User: How can a nanobody grip a surface where acidic, basic and greasy side chains lie side by side, along exposed strands and a neighbouring helix? The target is the ribosomal subunit interface protein from Candidatus Curtissbacteria, possibly just one domain of it.

Target: MKVSITAIHLKEFPKAKEYAQSKIESLAKYHPHLEAVNVRLIGKKSHRGQEQDYYCELIIHIPKHRIEILDSERAINKAIDKAIERAKKTLVRYKEKGISKKHKAAIRAKTVRRI

Starting nanobody: QVQLQESGGGLVQAGGSLRLSCAASERRFGLRAVGWFRQGPGKEREFAAAIDFSEGSTYYADSVKGRFTISRDNDKNTVYLQMNSLKPDDTAVYYCAAARVLVEDDIGDPDLYQYWGQGTQVTVSS

Predicted starting complex, target first:
């Protein structure tokens, strides 16, 4: 699994990078063929400009699929947590969906496959 | 939290047109996709159309392709569903849905959408 972690307008990037790295490494157990995870950590002033919002973008590569996730919170580690939990759910879903689809295809070997 | 509000439903004669609107409380940056789903009387909820906020690609169920057009207003955080050549079979509650996850091959899967509107009724009379 390849991991890339970058930042935009984030003062505490070294700590946030370490936190994100550990959380990303945990994703490998949720899908057997996790190829890559690209992370962008973003600091941005709120719509009104008075408060700092934080975003975690994940681009996740598994065979035949590209999964894009974006979550936000008032703290960077919370944005990372939110994005990682969404990633776990999505990876499990595509592991199970892949297994179910493969099983159905084996049963209906002579049938034209529906889209 | 993203809140979605549908509008534009109503009663229309077969062959007529309606435009549905979906207003989102959050700016485009926080969303990856918006989709329309519908549930007709005694039927399961089905995908109608979706728009990908990453590249602006649009997706349609076969049953509506060529008759429905999904679009967005760049400035107003609003997604539209233009429904032309309406048939009685298009009678349904139409739900707007939004997702922070985009999986291109599965954009029509309702389980990928985290936020749902309350629905707007469309009734097409013969």
């Amino acid at each position: 699994m390849k991991v890339s972690i970058t930042a935009i307008h984030l003062k505490e990037f070294p700590k946030a990078k370490e936190y994100a790295q550990s959380k990303i490494e945990s994703l490998a157990k949720y899908h057997p063929h996790l190829e890559a995870v690209n992370v962008r950590l973003i600091g941005k002033k709120s719509h009104r400009g008075q408060e700092q919002d934080y975003y975690c973008e994940l681009i996740i590569h598994i065979p035949k699929h590209r999964i894009e996730i974006l979550d936000s919170e008032r703290a960077i580690n919370k944005a990372i947590d939110k994005a990682i939990e969404r990633a776990k759910k999505t990876l499990v879903r595509y592991k199970e969906k892949g297994i179910s689809k493969k099983h159905k295809a084996a049963i209906r070997a002579k049938t034209v496959r529906r889209i | 939290q993203v809140q979605l509000q549908e509008s534009g439903g109503g009663l229309v004669q077969a062959g007529g047109s309606l435009r549905l609107s979906c207003a989102a409380s959050e700016r485009r940056f926080g969303l990856r996709a918006v989709g329309w789903f519908r549930q007709g009387p005694g039927k399961e909820r089905e995908f109608a159309a979706a728009i990908d906020f990453s590249e602006g690609s649009t997706y349609y169920a076969d049953s509506v392709k060529g008759r429905f057009t999904i679009s967005r207003d760049n400035d107003k955080n609003t997604v539209y569903l233009q429904m032309n050549s309406l048939k009685p079979d298009d009678t349904a509650v139409y739900y707007c849905a939004a997702a922070r996850v985009l999986v291109e091959d599965d954009i029509g899967d309702p389980d990928l959408y985290q936020y749902w509107g309350q629905g707007t009724q469309v009734t097409v009379s013969s």

Residues are numbered sequentially along each chain, without an antibody scheme.

Advisor: It has to match local charges and cover nonpolar patches without leaving buried polar groups unpartnered. Every structure and outcome here is a model's prediction, untested by experiment. Each candidate is compared with the parent, the best design so far, and replacements are always in the nanobody.

User: What does Glu55→Arg do in CDR2?

Advisor: Computed binding goes up sharply, and this becomes the parent. The starting design has no dependable placement on the target, whereas Arg55 forms a salt bridge with target Glu68, despite lying near target Arg66. Reversing the charge plausibly turns repulsion from Glu68 into attraction.

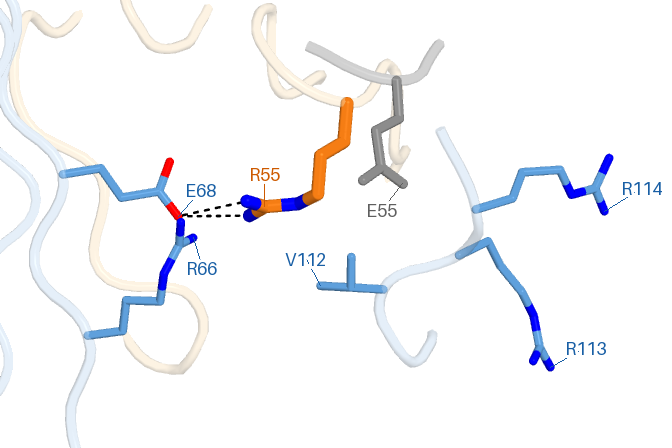
Glu55→Arg near target Arg66 and Glu68, with the old side chain gray, the new one orange and target residues blue. The close-ups each come from a single predicted structure, whose polar contacts are dashed; some don't hold up in repeat predictions, and the text doesn't count them.

User: What about Arg28→Tyr + Ser57→Ala + Gly108→Leu?

Advisor: Computed binding goes down steeply, with no reliable pose left. In the parent, Arg28 pairs with target Asp53, Ser57 hydrogen-bonds to the backbone of target Arg113, and Gly108 grazes target Ile107. The replacements remove a charge, a hydroxyl and a flexible backbone position together, so the blame cannot be divided.

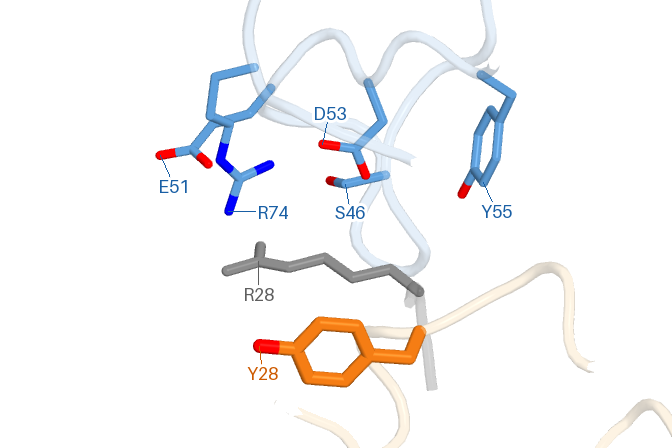
Arg28→Tyr with target Asp53, Tyr55 and Arg74.

User: And Arg28→Thr + Val103→Ile?

Advisor: There is a large drop in computed binding, and the placement becomes uncertain. Threonine cannot reproduce the salt bridge to target Asp53, while isoleucine adds bulk where Val103 rests against target Ile67 and Tyr94. Either could matter.

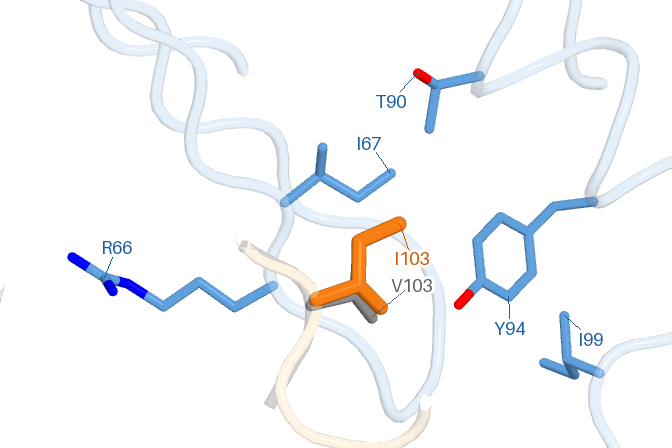
Val103→Ile with target Ile67, Thr90 and Tyr94.

User: How does Arg32→Leu fare in CDR1?

Advisor: Computed binding goes up, giving a new parent. Arg32 has salt bridges to target Glu57 and Glu68. Leucine gives these up, keeps contact with Glu68 and Leu70, and adds Ile69. Nanobody Ser54 gains a hydrogen bond to Glu68, although the Arg28 bridge to Asp53 and the Leu102 packing against Glu68 disappear. Nonpolar coverage of this strand seems worth more here than the charge pairs.

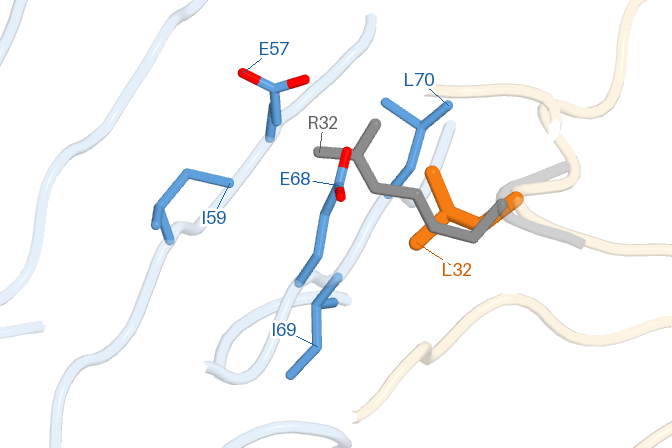
Arg32→Leu with target Glu57, Glu68, Ile69 and Leu70.

User: What happens with Leu32→Val + Leu112→Asp?

Advisor: Computed binding goes down heavily. The pose shifts, though Val32 touches the same target residues as leucine. Asp112 replaces a glancing contact with target Arg93 and Tyr94 by a salt bridge to Arg93, but nanobody Asp111 loses its own. The bridge merely changes hands, and neither replacement is isolated.

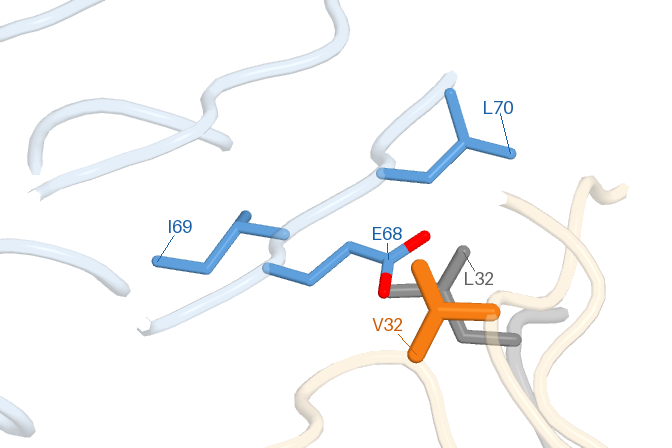
Leu32→Val with target Glu68, Ile69 and Leu70.

User: What about Gly108→Pro in CDR3?

Advisor: A steep fall in computed binding follows, and no trustworthy pose remains. Gly108 has no persistent target contact in this parent, so lost contacts do not explain it. The loop may need backbone angles or room that glycine allows.

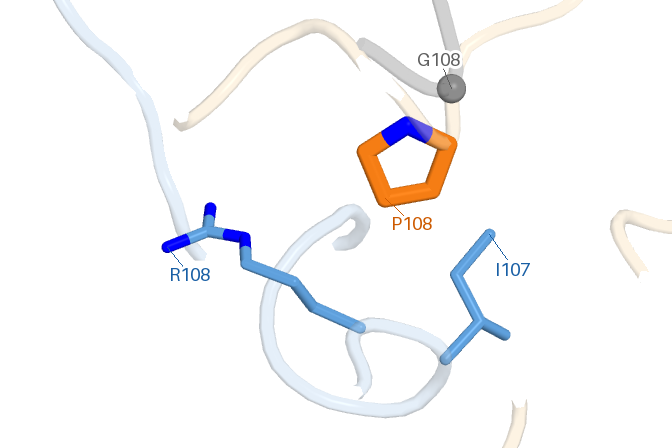
Gly108→Pro with target Ile107 and Arg108.

User: And Asp106→Gln?

Advisor: Computed binding stays about level, so the parent is kept. Asp106 hydrogen-bonds to target Tyr94 and touches target Lys104; glutamine instead lies against Tyr94 and Ile99. In the shifted pose, nanobody Leu102 regains contact with Glu68, and nanobody Glu104 hydrogen-bonds to the Arg66 backbone. Gains and losses apparently balance.

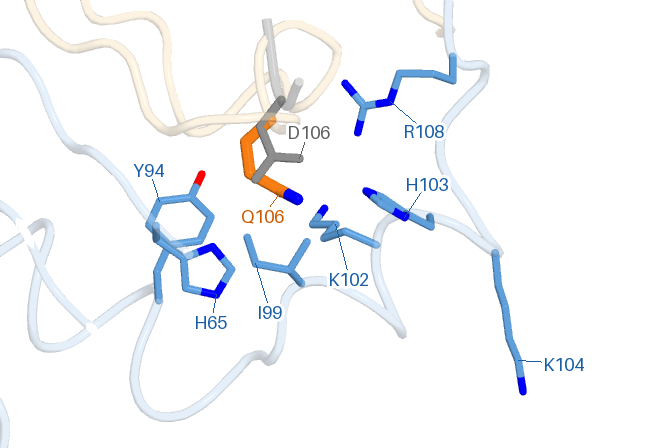
Asp106→Gln with target Tyr94, Ile99 and Lys104.

User: What does Gly30→Ser + Ser54→Asn do?

Advisor: Up goes computed binding, and both replacements carry forward. Gly30 only brushes target Tyr55 and Leu70, whereas serine nestles against them and hydrogen-bonds to target Ser72. Asn54 keeps the hydrogen bond to Glu68. As the pose shifts, nanobody Arg27 pairs with target Glu51 while approaching Arg74, and Arg28 reaches Ser72. The new contacts cluster in CDR1, but serine's share is not isolated.

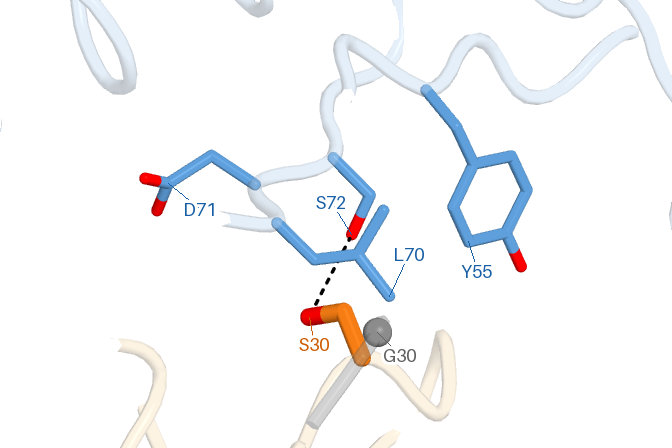
Gly30→Ser with target Tyr55, Leu70 and Ser72.

User: What about Ser30→Tyr + Arg100→Phe + Val101→Tyr?

Advisor: Computed binding goes down a long way, and the pose is no longer dependable. In the parent, Ser30 bonds to target Ser72, Arg100 makes a backbone hydrogen bond with target Leu70 and lies against Arg86, and Val101 touches Ile69 and Arg86. Three aromatic rings may crowd this close fit, even though phenylalanine removes a positive charge near Arg86.

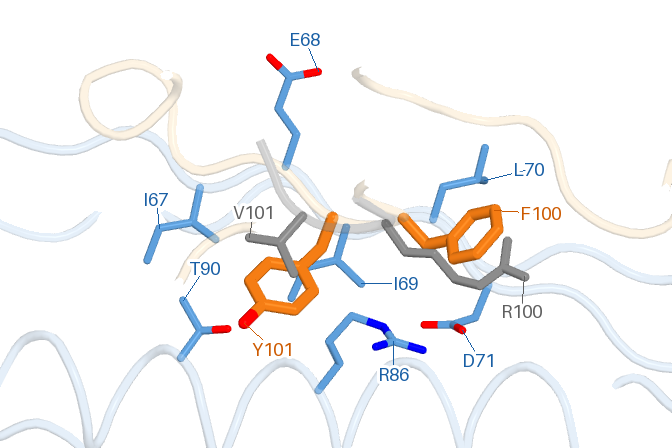
Val101→Tyr and Arg100→Phe, laid onto the parent's pose, with target Ile69, Leu70 and Arg86.

User: And Val103→Ile + Gly108→Pro?

Advisor: The loss in computed binding is large. Ile103 retains target Ile67 but loses Tyr94, and position 108 still makes no lasting contact. CDR1 also loses its salt bridges to target Glu51 and Glu73 and its hydrogen bond to Ser72. Proline is already harmful alone in an earlier parent, so isoleucine's own effect remains unknown.

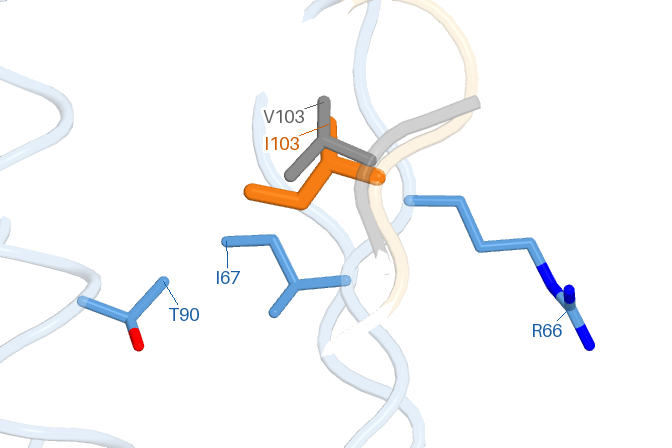
Val103→Ile, with the parent laid onto the new pose, beside target Arg66, Ile67 and Thr90.

User: How does Leu112→Val fare?

Advisor: Computed binding goes down markedly. Both side chains only skim target Arg93 and Tyr94, so local contacts offer no explanation. CDR3 gains contacts with target His65 and Arg66, while nanobody Arg27 and Arg28 lose their bridges to Glu51 and Glu73. Leucine may support the loop's shape, which would also fit the result with Asp112.

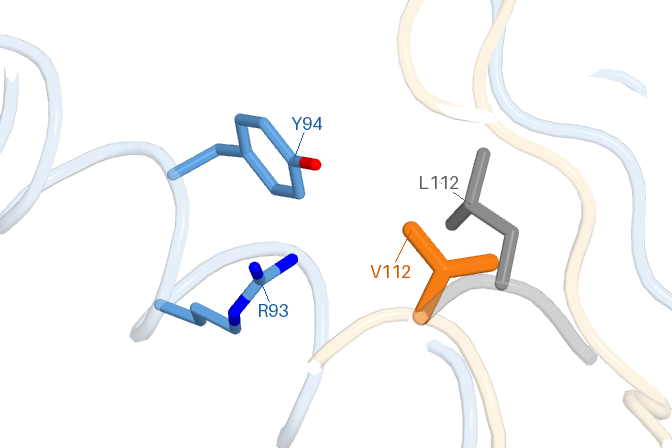
Leu112→Val with target Arg93 and Tyr94.

User: What about Ser30→Leu?

Advisor: It sends computed binding far down. Leucine still contacts target Tyr55 and Leu70 but cannot hydrogen-bond to Ser72. The pose moves, separating nanobody Arg27 from Glu51 and Arg28 from Asp53. Together with the tyrosine candidate, this suggests that position 30 suits a small polar side chain.

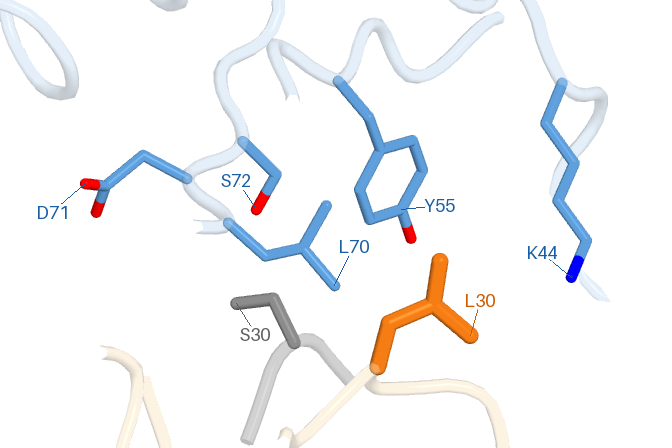
Ser30→Leu with target Tyr55, Leu70 and Ser72.

User: And Phe29→Asn + Asn54→Lys + Val101→Ile?

Advisor: Computed binding goes up, and this candidate becomes the parent. Lys54 exchanges a hydrogen bond for salt bridges with target Glu57 and Glu68, though it sits near Arg66. Asn29, like phenylalanine, hardly meets target Tyr55, and Ile101 keeps Arg86 but loses Ile69. The pose shifts, with nanobody Arg28 gaining Tyr55 and losing its bridge to Glu73. Lysine's charge pairing is a plausible contributor, but the three are not separated.

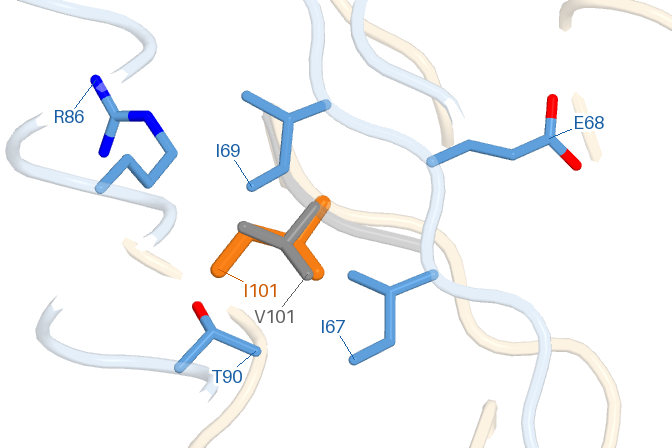
Val101→Ile with target Ile69, Arg86 and Thr90.

User: What does Asp106→Trp do?

Advisor: Computed binding goes down. Tryptophan spreads across target Thr90, Arg93, Tyr94 and Lys97, but the hydrogen bond to Tyr94 is gone. In the shifted pose, nanobody Val103 loses Tyr94, although Asp105 bonds to target His65 and Lys54 settles against Glu68. Since glutamine also loses that hydrogen bond without evident cost, bulk is the likelier problem.

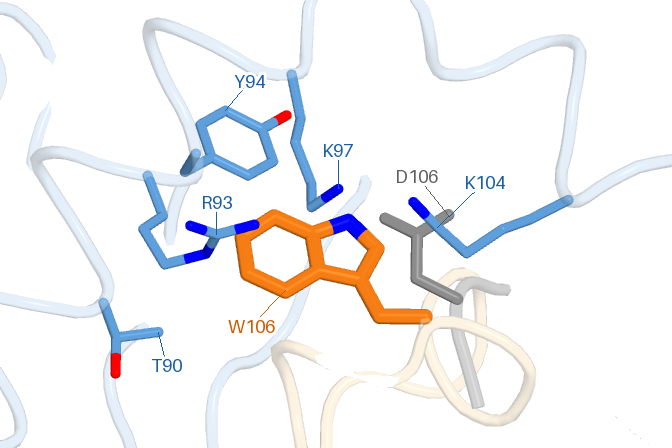
Asp106→Trp, with the parent laid onto the new pose, beside target Thr90, Arg93, Tyr94 and Lys97.

User: And Leu102→Asn?

Advisor: Computed binding drops drastically, leaving no credible pose. Leu102 lies against target Glu68 and shares a backbone hydrogen bond with it. Asparagine could make the same backbone bond, so leucine's nonpolar bulk probably helps hold the loop against the strand.

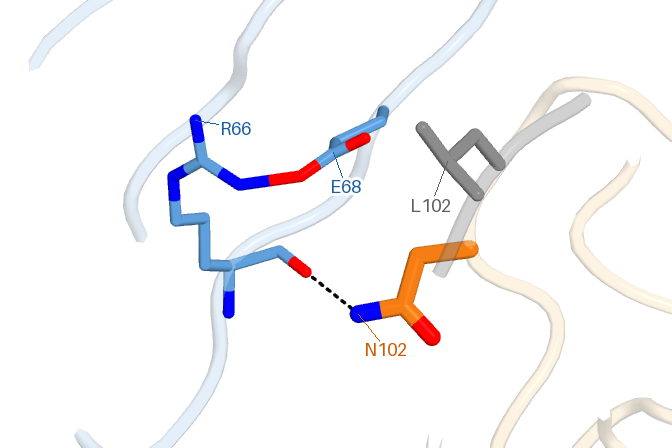
Leu102→Asn with target Arg66 and Glu68.

User: Which design comes out best, and what does this target want?

Advisor: The best carries Phe29→Asn + Gly30→Ser + Arg32→Leu + Ser54→Lys + Glu55→Arg + Val101→Ile. Its computed binding is far above the start's, with a confidently predicted interface.

Final nanobody: QVQLQESGGGLVQAGGSLRLSCAASERRNSLLAVGWFRQGPGKEREFAAAIDFKRGSTYYADSVKGRFTISRDNDKNTVYLQMNSLKPDDTAVYYCAAARILVEDDIGDPDLYQYWGQGTQVTVSS

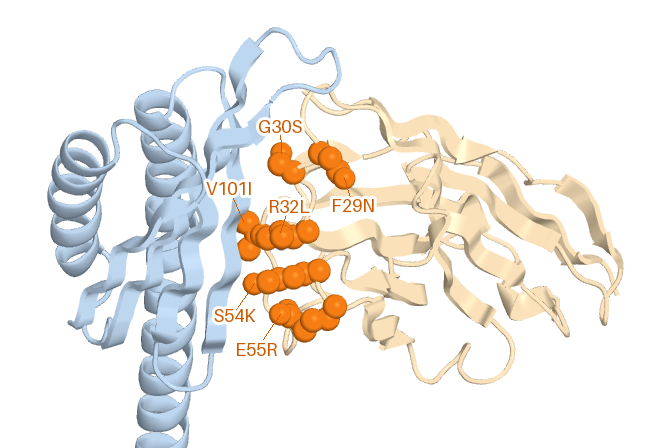
The final complex, with the target pale blue, the nanobody pale orange and side chains that differ from the start as orange spheres.

The predictions favor a binder anchored along the target strand from Ile67 to Ser72. Nanobody Arg100 and Leu102 pair their backbones with target Leu70 and Glu68, while Leu32, Leu102 and Val103 supply aliphatic packing. Positive side chains at nanobody positions 54 and 55 suit target Glu57 and Glu68, and a small hydroxyl at 30 suits Ser72, with Arg28 alongside. On the target helix, nanobody Ile101 meets Arg86, a modest polar residue at 106 meets Tyr94, and Asp109 and Asp111 pair with Arg93.

The predictions also favor keeping nanobody Gly108 and Leu112, despite their scant contact. They argue against an acid at 55, arginine at 32, bulky side chains at 30 or 106, asparagine at 102 and proline at 108.